Nanobody variants against a bacterial pyrophosphokinase

A tryptophan on a target loop, surrounded by nanobody side chains, is the landmark of this site on 2-amino-4-hydroxy-6-hydroxymethyldihydropteridine pyrophosphokinase, an enzyme of bacterial folate synthesis. Structures and outcomes are computed, not measured, and reflect how a structure prediction model builds and rates each interface.

Target sequence: MQRVFIGIGSNQGDTIGNCKIALEEIGNFAEIVRISSLYETEPVGNEDQPNFINCAVEINTDLSPHELLSHLNSVEDKLGRVRGEKWGPRVIDLDIIFYDGLVMKDDDLIIPHPRAHLRRFVLEPICEIARDFIHPELKISILELLEKLGDSKVVIKLEQPFTTAQQ

Starting nanobody: ELQLVESGGGLVQAGGSLTVSCAASGDISLYTLLGWSRQAPGKERELVAEIYTSGKANYADTVKGRFTISRDNAKNTLYLQMNSLKPEDTAMYYCAALESLGGFRTSHWGQGTQVTVSG

A model of the two together, with the target as the first chain:
Amino acid sequence: MQRVFIGIGSNQGDTIGNCKIALEEIGNFAEIVRISSLYETEPVGNEDQPNFINCAVEINTDLSPHELLSHLNSVEDKLGRVRGEKWGPRVIDLDIIFYDGLVMKDDDLIIPHPRAHLRRFVLEPICEIARDFIHPELKISILELLEKLGDSKVVIKLEQPFTTAQQ
Amino acid sequence: ELQLVESGGGLVQAGGSLTVSCAASGDISLYTLLGWSRQAPGKERELVAEIYTSGKANYADTVKGRFTISRDNAKNTLYLQMNSLKPEDTAMYYCAALESLGGFRTSHWGQGTQVTVSG
């Protein structure tokens, strides 16, 4: 069993509902250990788009990184896209942020996610559920990463989608 | 932040060829998906071509067979070779890198380079 952190985000349609559906789907193929609160976050780049709803989930899995990615892609495809464009907004985005201590770079997968340490909307949810987790390349904790982060984007904690993540 | 700067645009006759380039300020190998989009006057921006780290590429139907996207990670440069150009290919061409971070939502875009096809 590998300890994995997945980032979850939506800014299309029923954003909170989309995150909840994604968490339920993930529970079908992985053991959910902890789920962060939902966070409302400012968009990066174009400030005219809707705010995001973000969260993180900690799972245990025996799936390889690519098997896990395939399952996550299937969840994204199931929920679809609002406008159908290839680079258009998806209803839900699911990203592998950490896969235990693994460091890898492959065609469609880079682990740890190469920009997670630069983004408050990624670090805040993970810090809530695993503040002492050590970034396998940077060798410092999620809490330390968040404390040194210069990103000033607004991240507002909302209600948790599933109380007591170990349930 | 990643900065993207396009160059190589210009005026070209219909049937001609042109290569546009995109220089990045950072390591493009950290972005699994790069692409070119274009925007003609009065129209929405449309994806022209995209390329993965593997070199796998996808193209809009309107340019398939005429355009070729490539990436040189060592030089942090993305290219678009445009052959058999048509007047409808006239547009501002934008380089992009996709950031996917638990919120699939943001692309880093350049300021664009103008391609004008006459005749």

Numbering is sequential along each chain, and all edits are in the binder. At the start, binder L33, L47, E50, A96 and L98 gather around that tryptophan, target W87. CDR1 and CDR2 meet the target between K105 and R115, while CDR3 reaches target F52, N54, D95 and F121. Each mutant is compared with the parent sequence, the best design so far, and its edits are kept only if it scores higher.

What does G103K do in CDR3? It scores level with the parent sequence. The glycine only grazes the target, and the lysine likewise just brushes target F52 and D93, forming no salt bridge despite the nearby acid.

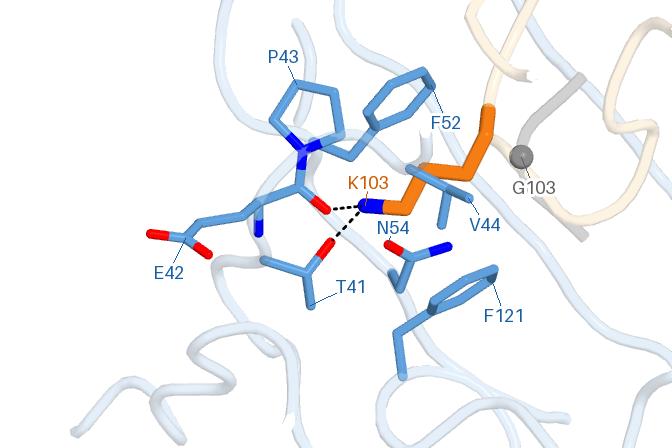
G103K near target F52, N54 and F121, with the old side chain in gray, the new one in orange and target residues in blue. These views use one predicted model apiece and draw its polar contacts as dashes; some don't hold up in repeat predictions, and the text doesn't count them.

How does L30W+R105Y, in CDR1 and CDR3, fare? It is predicted to bind worse. In the parent sequence, L30 rests on target P114 and R105 lies against target P43, V44 and F52. The mutant cannot be placed reliably, so contacts do not reveal which aromatic ring is responsible.

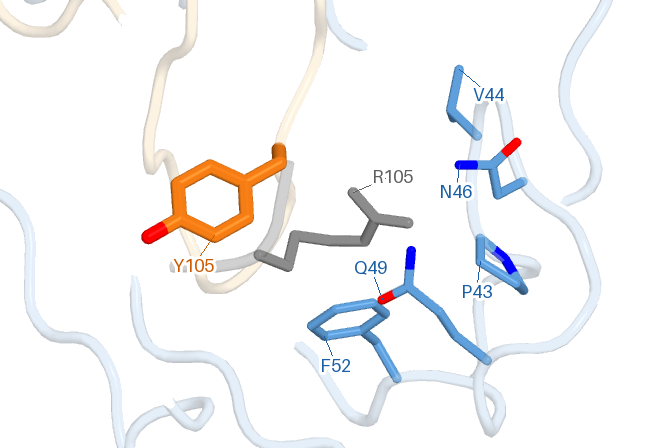
R105Y beside target P43, V44 and F52.

What follows from S54N+G102L, in CDR2 and CDR3? The pair underperforms in silico. Binder S54 originally touches target D107, and the G102 backbone hydrogen-bonds to target N54 and D95. Leucine might crowd that close approach, but the mutant's pose is uncertain and neither edit is tested alone.

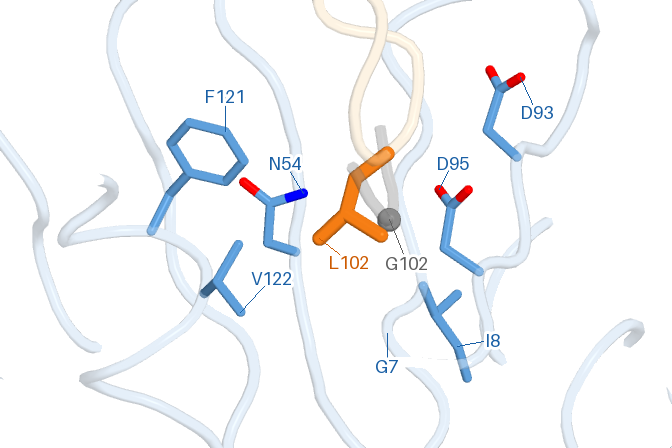
G102L among target N54, D93 and D95.

Where does L34K+S54Y, in CDR1 and CDR2, rank? It scores below the parent sequence. A charge replaces a leucine at the fringe of target W87, and a bulky ring replaces the serine against target D107. Either could be unwelcome, and there is no dependable pose to decide between them.

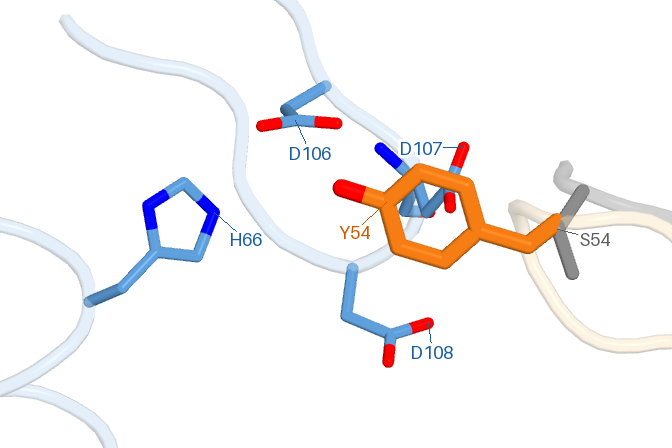
S54Y near target D107 and D108, with the mutant laid onto the parent's pose.

What is the effect of F104N+R105F in CDR3? Predicted binding is about unchanged. F104 makes only glancing contact, whereas N104 settles against target P43, V44, F52 and F121 and hydrogen-bonds to the V44 backbone. Position 105 meanwhile leaves target P43, V44 and F52 for P89. One residue largely takes over its neighbor's patch, so gains and losses may cancel.

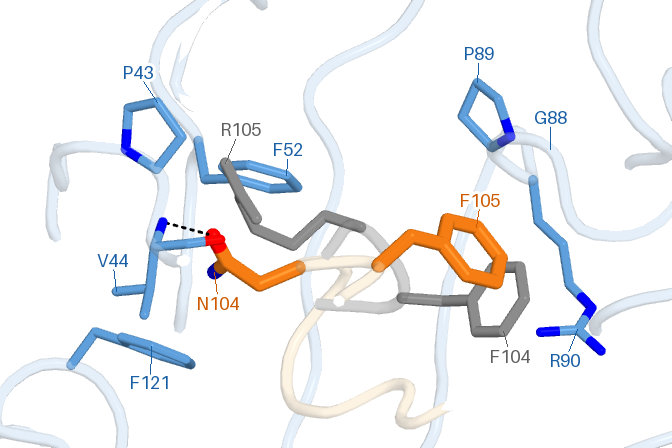
F104N+R105F with target P43, V44, F52, P89 and F121.

How does F104V compare? It scores far above the parent sequence and takes its place. Where phenylalanine skims target F52, G88 and D93, valine nestles against target T41, F52, N54 and F121. A compact, branched hydrophobic group appears to fit this partly aromatic pocket better than a large ring.

New hydrogen bonds also join binder E99 to target H113, binder R105 to target Q49, and the backbones of binder S107 and target V44, suggesting that CDR3 reseats. In exchange, binder S29 loses its bonds to target K105, and binder T32 comes off target D108.

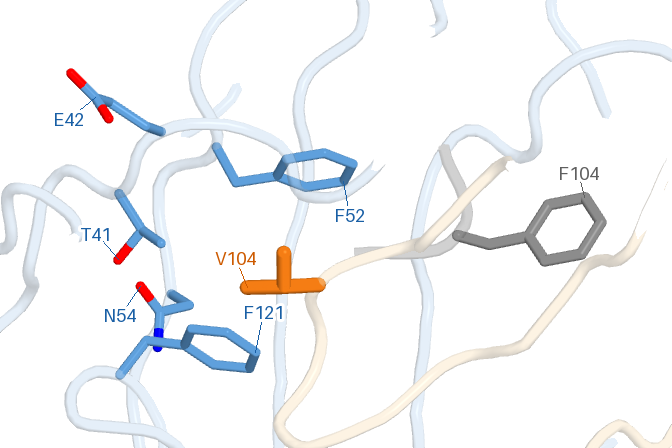
F104V among target T41, F52, N54 and F121, with the old binder laid onto the new pose.

What happens with N58E+G103I, in CDR2 and CDR3? It is predicted to weaken binding greatly. N58 hardly reaches target K86, but the G103 backbone now hydrogen-bonds to target D95 in the parent sequence. Isoleucine restricts backbone shape and may disrupt that bond, although the mutant has no trustworthy pose and the glutamate could contribute.

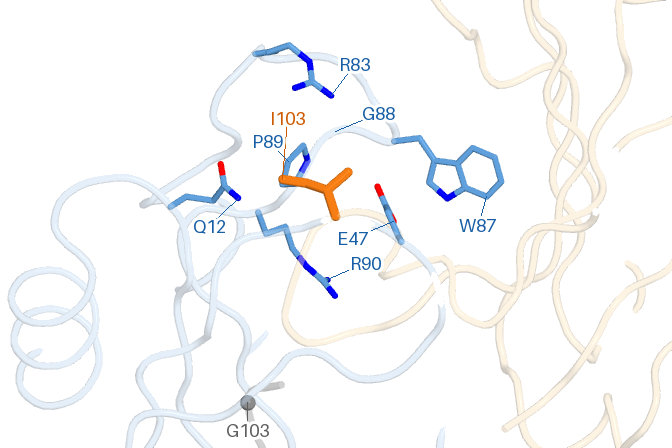
G103I near target W87, G88 and P89, with the mutant laid onto the parent's pose.

How does L30E+S107N, in CDR1 and CDR3, perform? It outperforms the parent sequence in silico, and both edits carry forward. E30 keeps the contact with target P114 and adds a salt bridge to target R115, which leucine cannot make. Position 107 trades hydrogen bonds with target V44, N46 and E47 for one to the backbone of target W87. Binder S29 and T32 also regain their lost contacts. The charge pair is a plausible contributor, but the two edits cannot be separated.

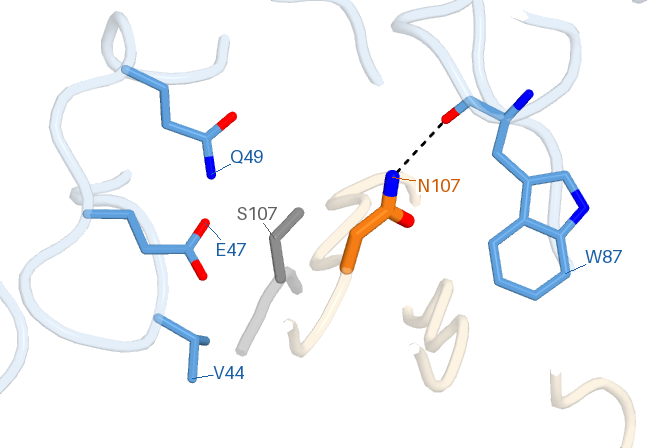
S107N with target V44, E47, Q49 and W87.

What does T32L+N107A do in CDR1 and CDR3? It scores about the same as the parent sequence. L32 adds target L109 to the threonine's contacts with target D108 and I110. A107 gives up the bond to target W87, instead touching target E47 and forming a backbone bond with target N46. Binder R105 loses its salt bridge to target D93, which may offset the added packing.

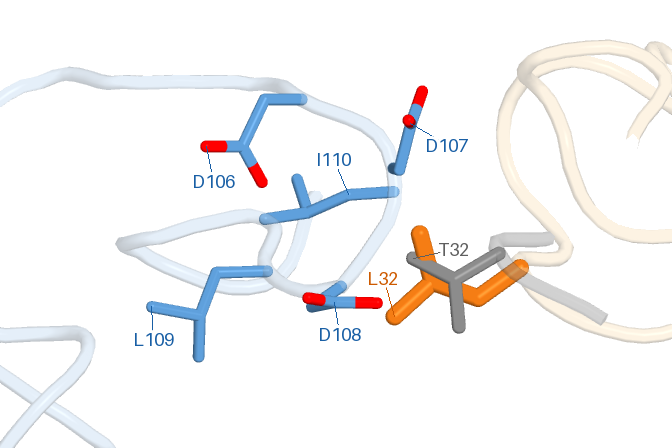
T32L beside target D108, L109 and I110.

What comes of S100G in CDR3? It is predicted to bind much worse. Serine hydrogen-bonds to target D95, while glycine offers only a backbone bond to target H113. Binder E99 also loses its hold on target H113, and binder V104 leaves target N54. New contacts with target R119 do not compensate, suggesting that a side chain here helps seat the loop.

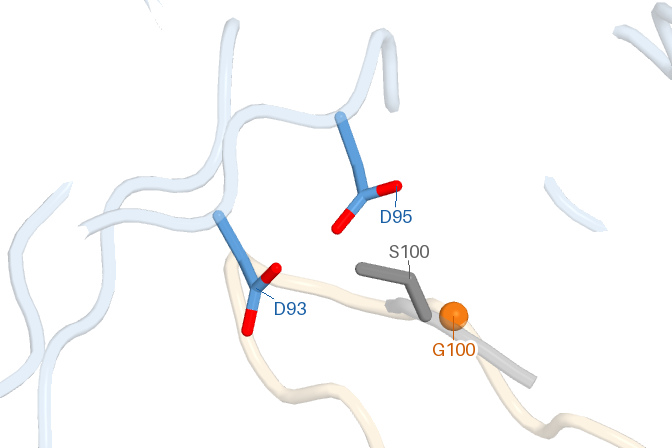
S100G next to target D93 and D95.

Where does R105N stand? It scores far below the parent sequence. The arginine lies along target F52 and D93 and forms a salt bridge with the latter. Asparagine, short and neutral, scarcely reaches target Q49 and F52. Reach, charge or both probably matter in this setting, although phenylalanine is tolerated in the earlier pairing with F104N.

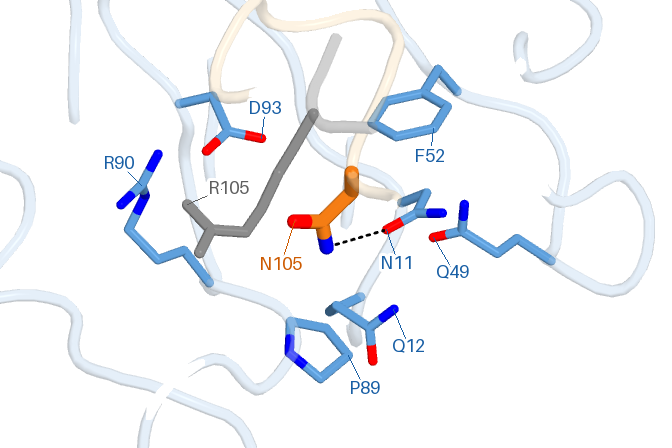
R105N with target Q49, F52 and D93.

How does T32R+E99V, in CDR1 and CDR3, turn out? It underperforms heavily in silico. Arginine might seem suited to T32's place beside target D108, but valine can make neither E99's salt bridge to target R115 nor its side-chain hydrogen bond to target H113. That loss is only a possible cause, since the mutant's placement is unresolved.

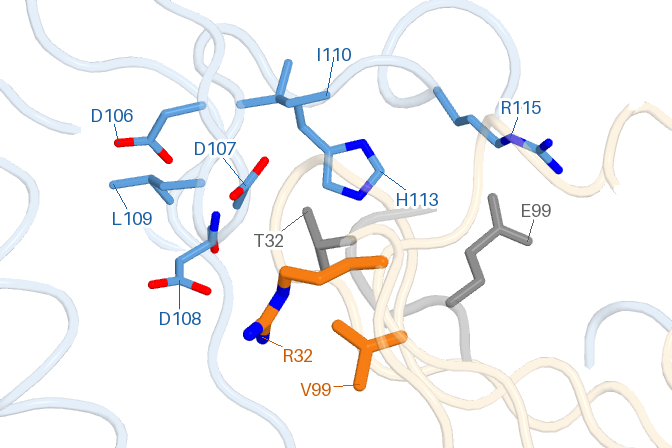
T32R+E99V with target D108, I110, H113 and R115.

What is the result of V104A? It is predicted to weaken binding sharply. Alanine touches target V44 and F121 but gives up valine's contacts with target F52 and N54. Binder R105 also slips off target F52, and binder E99 off target H113. Alanine seems too small for a pocket where phenylalanine seems too large.

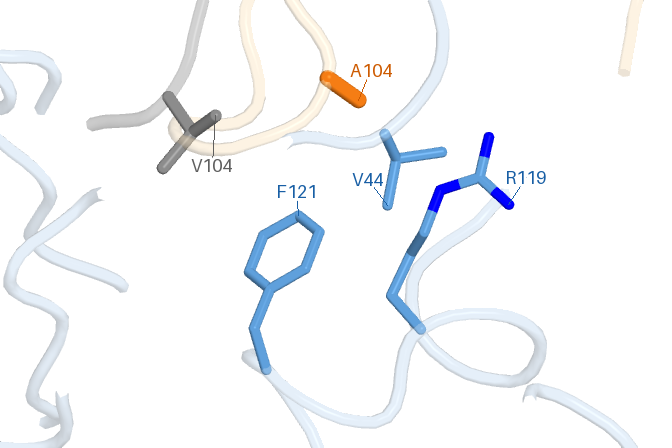
V104A near target V44, R119 and F121, with the old binder laid onto the new pose.

How does S100M+G103H fare in CDR3? It scores far below the parent sequence. Both original residues hydrogen-bond to target D95, and both replacements are much larger. Crowding is a reasonable guess, but no reliable pose supports it.

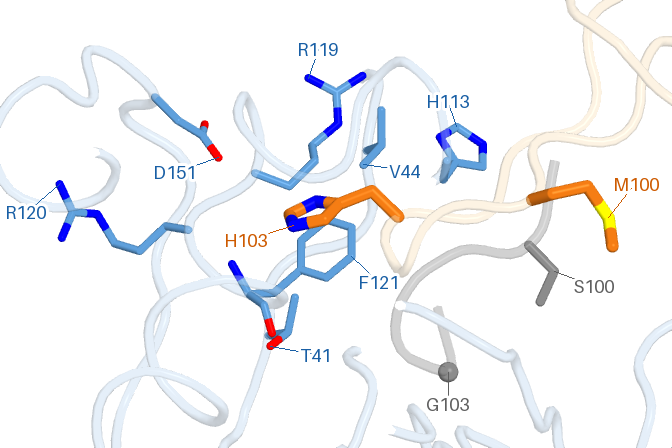
S100M+G103H near target H113, R119 and F121, with the mutant laid onto the parent's pose.

What does L101P+G102L do in the same loop? It is predicted to bind far worse. L101 normally sits against target H113, R115, A116 and V122, and the backbones of L101 and G102 both bond to target D95. P101 keeps no stable contact, and L102 merely leans on that aspartate. Proline lacks an amide hydrogen and may distort the turn, though G102L, also present in an earlier lower-scoring mutant, could share the blame.

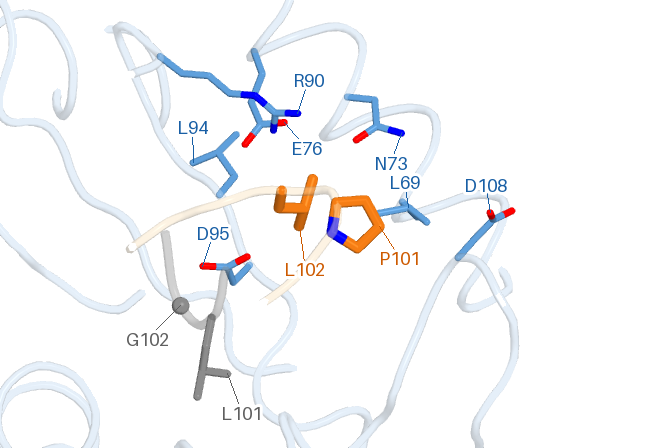
L101P+G102L near target L94 and D95, with the old binder laid onto the new pose.

What about Y52R+L98K, in CDR2 and CDR3? It underperforms in silico by a wide margin. R52 turns the tyrosine's contact with target D108 into a salt bridge and touches target D107. K98 stays on target W87, as the leucine does, but brings positive charge close to target R81 and R90. Repulsion may outweigh the new pairing, and the bonds from binder E99 to target H113 and binder G103 to target D95 also disappear.

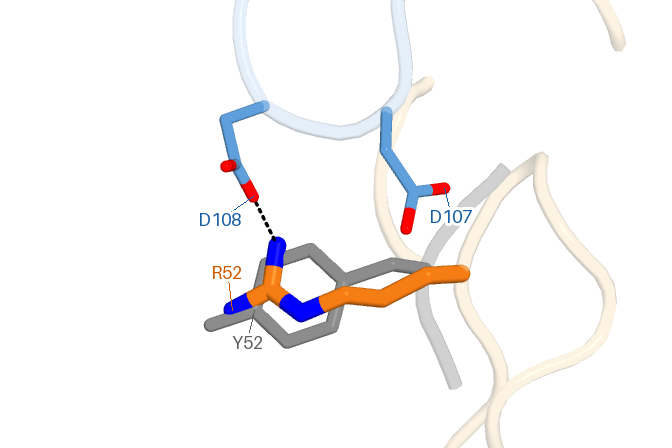
Y52R beside target D107 and D108.

How does S100V+N107V in CDR3 compare? It is predicted to strengthen binding, and both edits are kept. V100 exchanges serine's hydrogen bond for packing against target D93 and D95, while V107 exchanges a bond to the target W87 backbone for packing against that residue. Binder L101 gains contact with target R119, and framework W109 bonds to target E47.

The gain comes despite losing the bond from binder L101 to target D95 and the salt bridge from binder R105 to target D93. Read alongside S100G, this suggests that filling space at position 100 matters more than having a hydroxyl, although neither valine is tested alone.

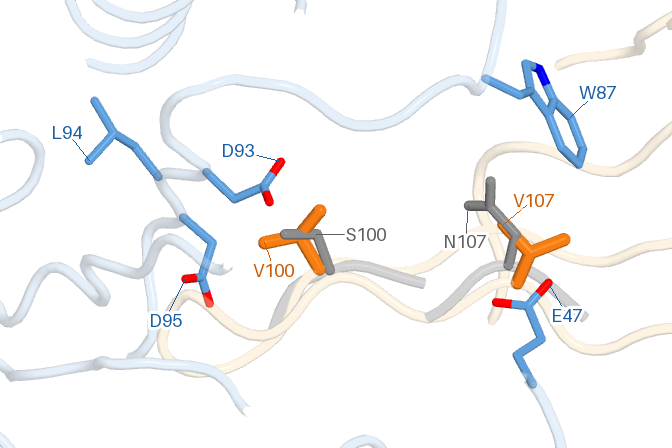
S100V+N107V with target E47, W87, D93 and D95.

The best design overall carries L30E+S100V+F104V+S107V. Its interface is modelled with confidence, and it is predicted to bind far better than the start.

Final sequence: ELQLVESGGGLVQAGGSLTVSCAASGDISEYTLLGWSRQAPGKERELVAEIYTSGKANYADTVKGRFTISRDNAKNTLYLQMNSLKPEDTAMYYCAALEVLGGVRTVHWGQGTQVTVSG

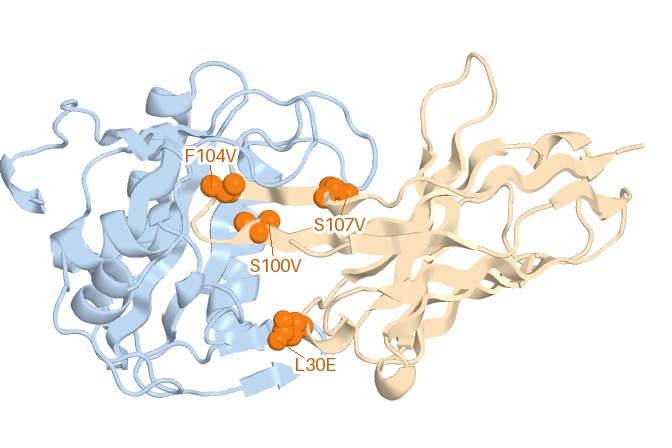
The final complex, with the target in pale blue, the binder in pale orange and side chains that differ from the start as orange spheres.

The predictions favor a binder whose CDR3 fits closely through modest hydrophobic side chains. The clearest case is valine at 104, against target T41, F52, N54 and F121. Valines at 100 and 107 are favored as a pair, alongside a retained leucine at 101 and glycines at 102 and 103, whose backbones bond to target D95. Position 105 appears to need a long side chain such as arginine, even without its salt bridge. Binder L33, L47, A96 and L98 give target W87 a nonpolar surround, and glutamates at 30 and 99 complement target R115.

The predictions most directly disfavor shrinking position 100 to glycine, 104 to alanine or 105 to asparagine, and keeping phenylalanine at 104. Paired edits add less certain warnings against positive charge at 98, loss of the acid at 99, proline at 101, and bulk at 100, 102 or 103, although lysine at 103 is tolerated in the starting design.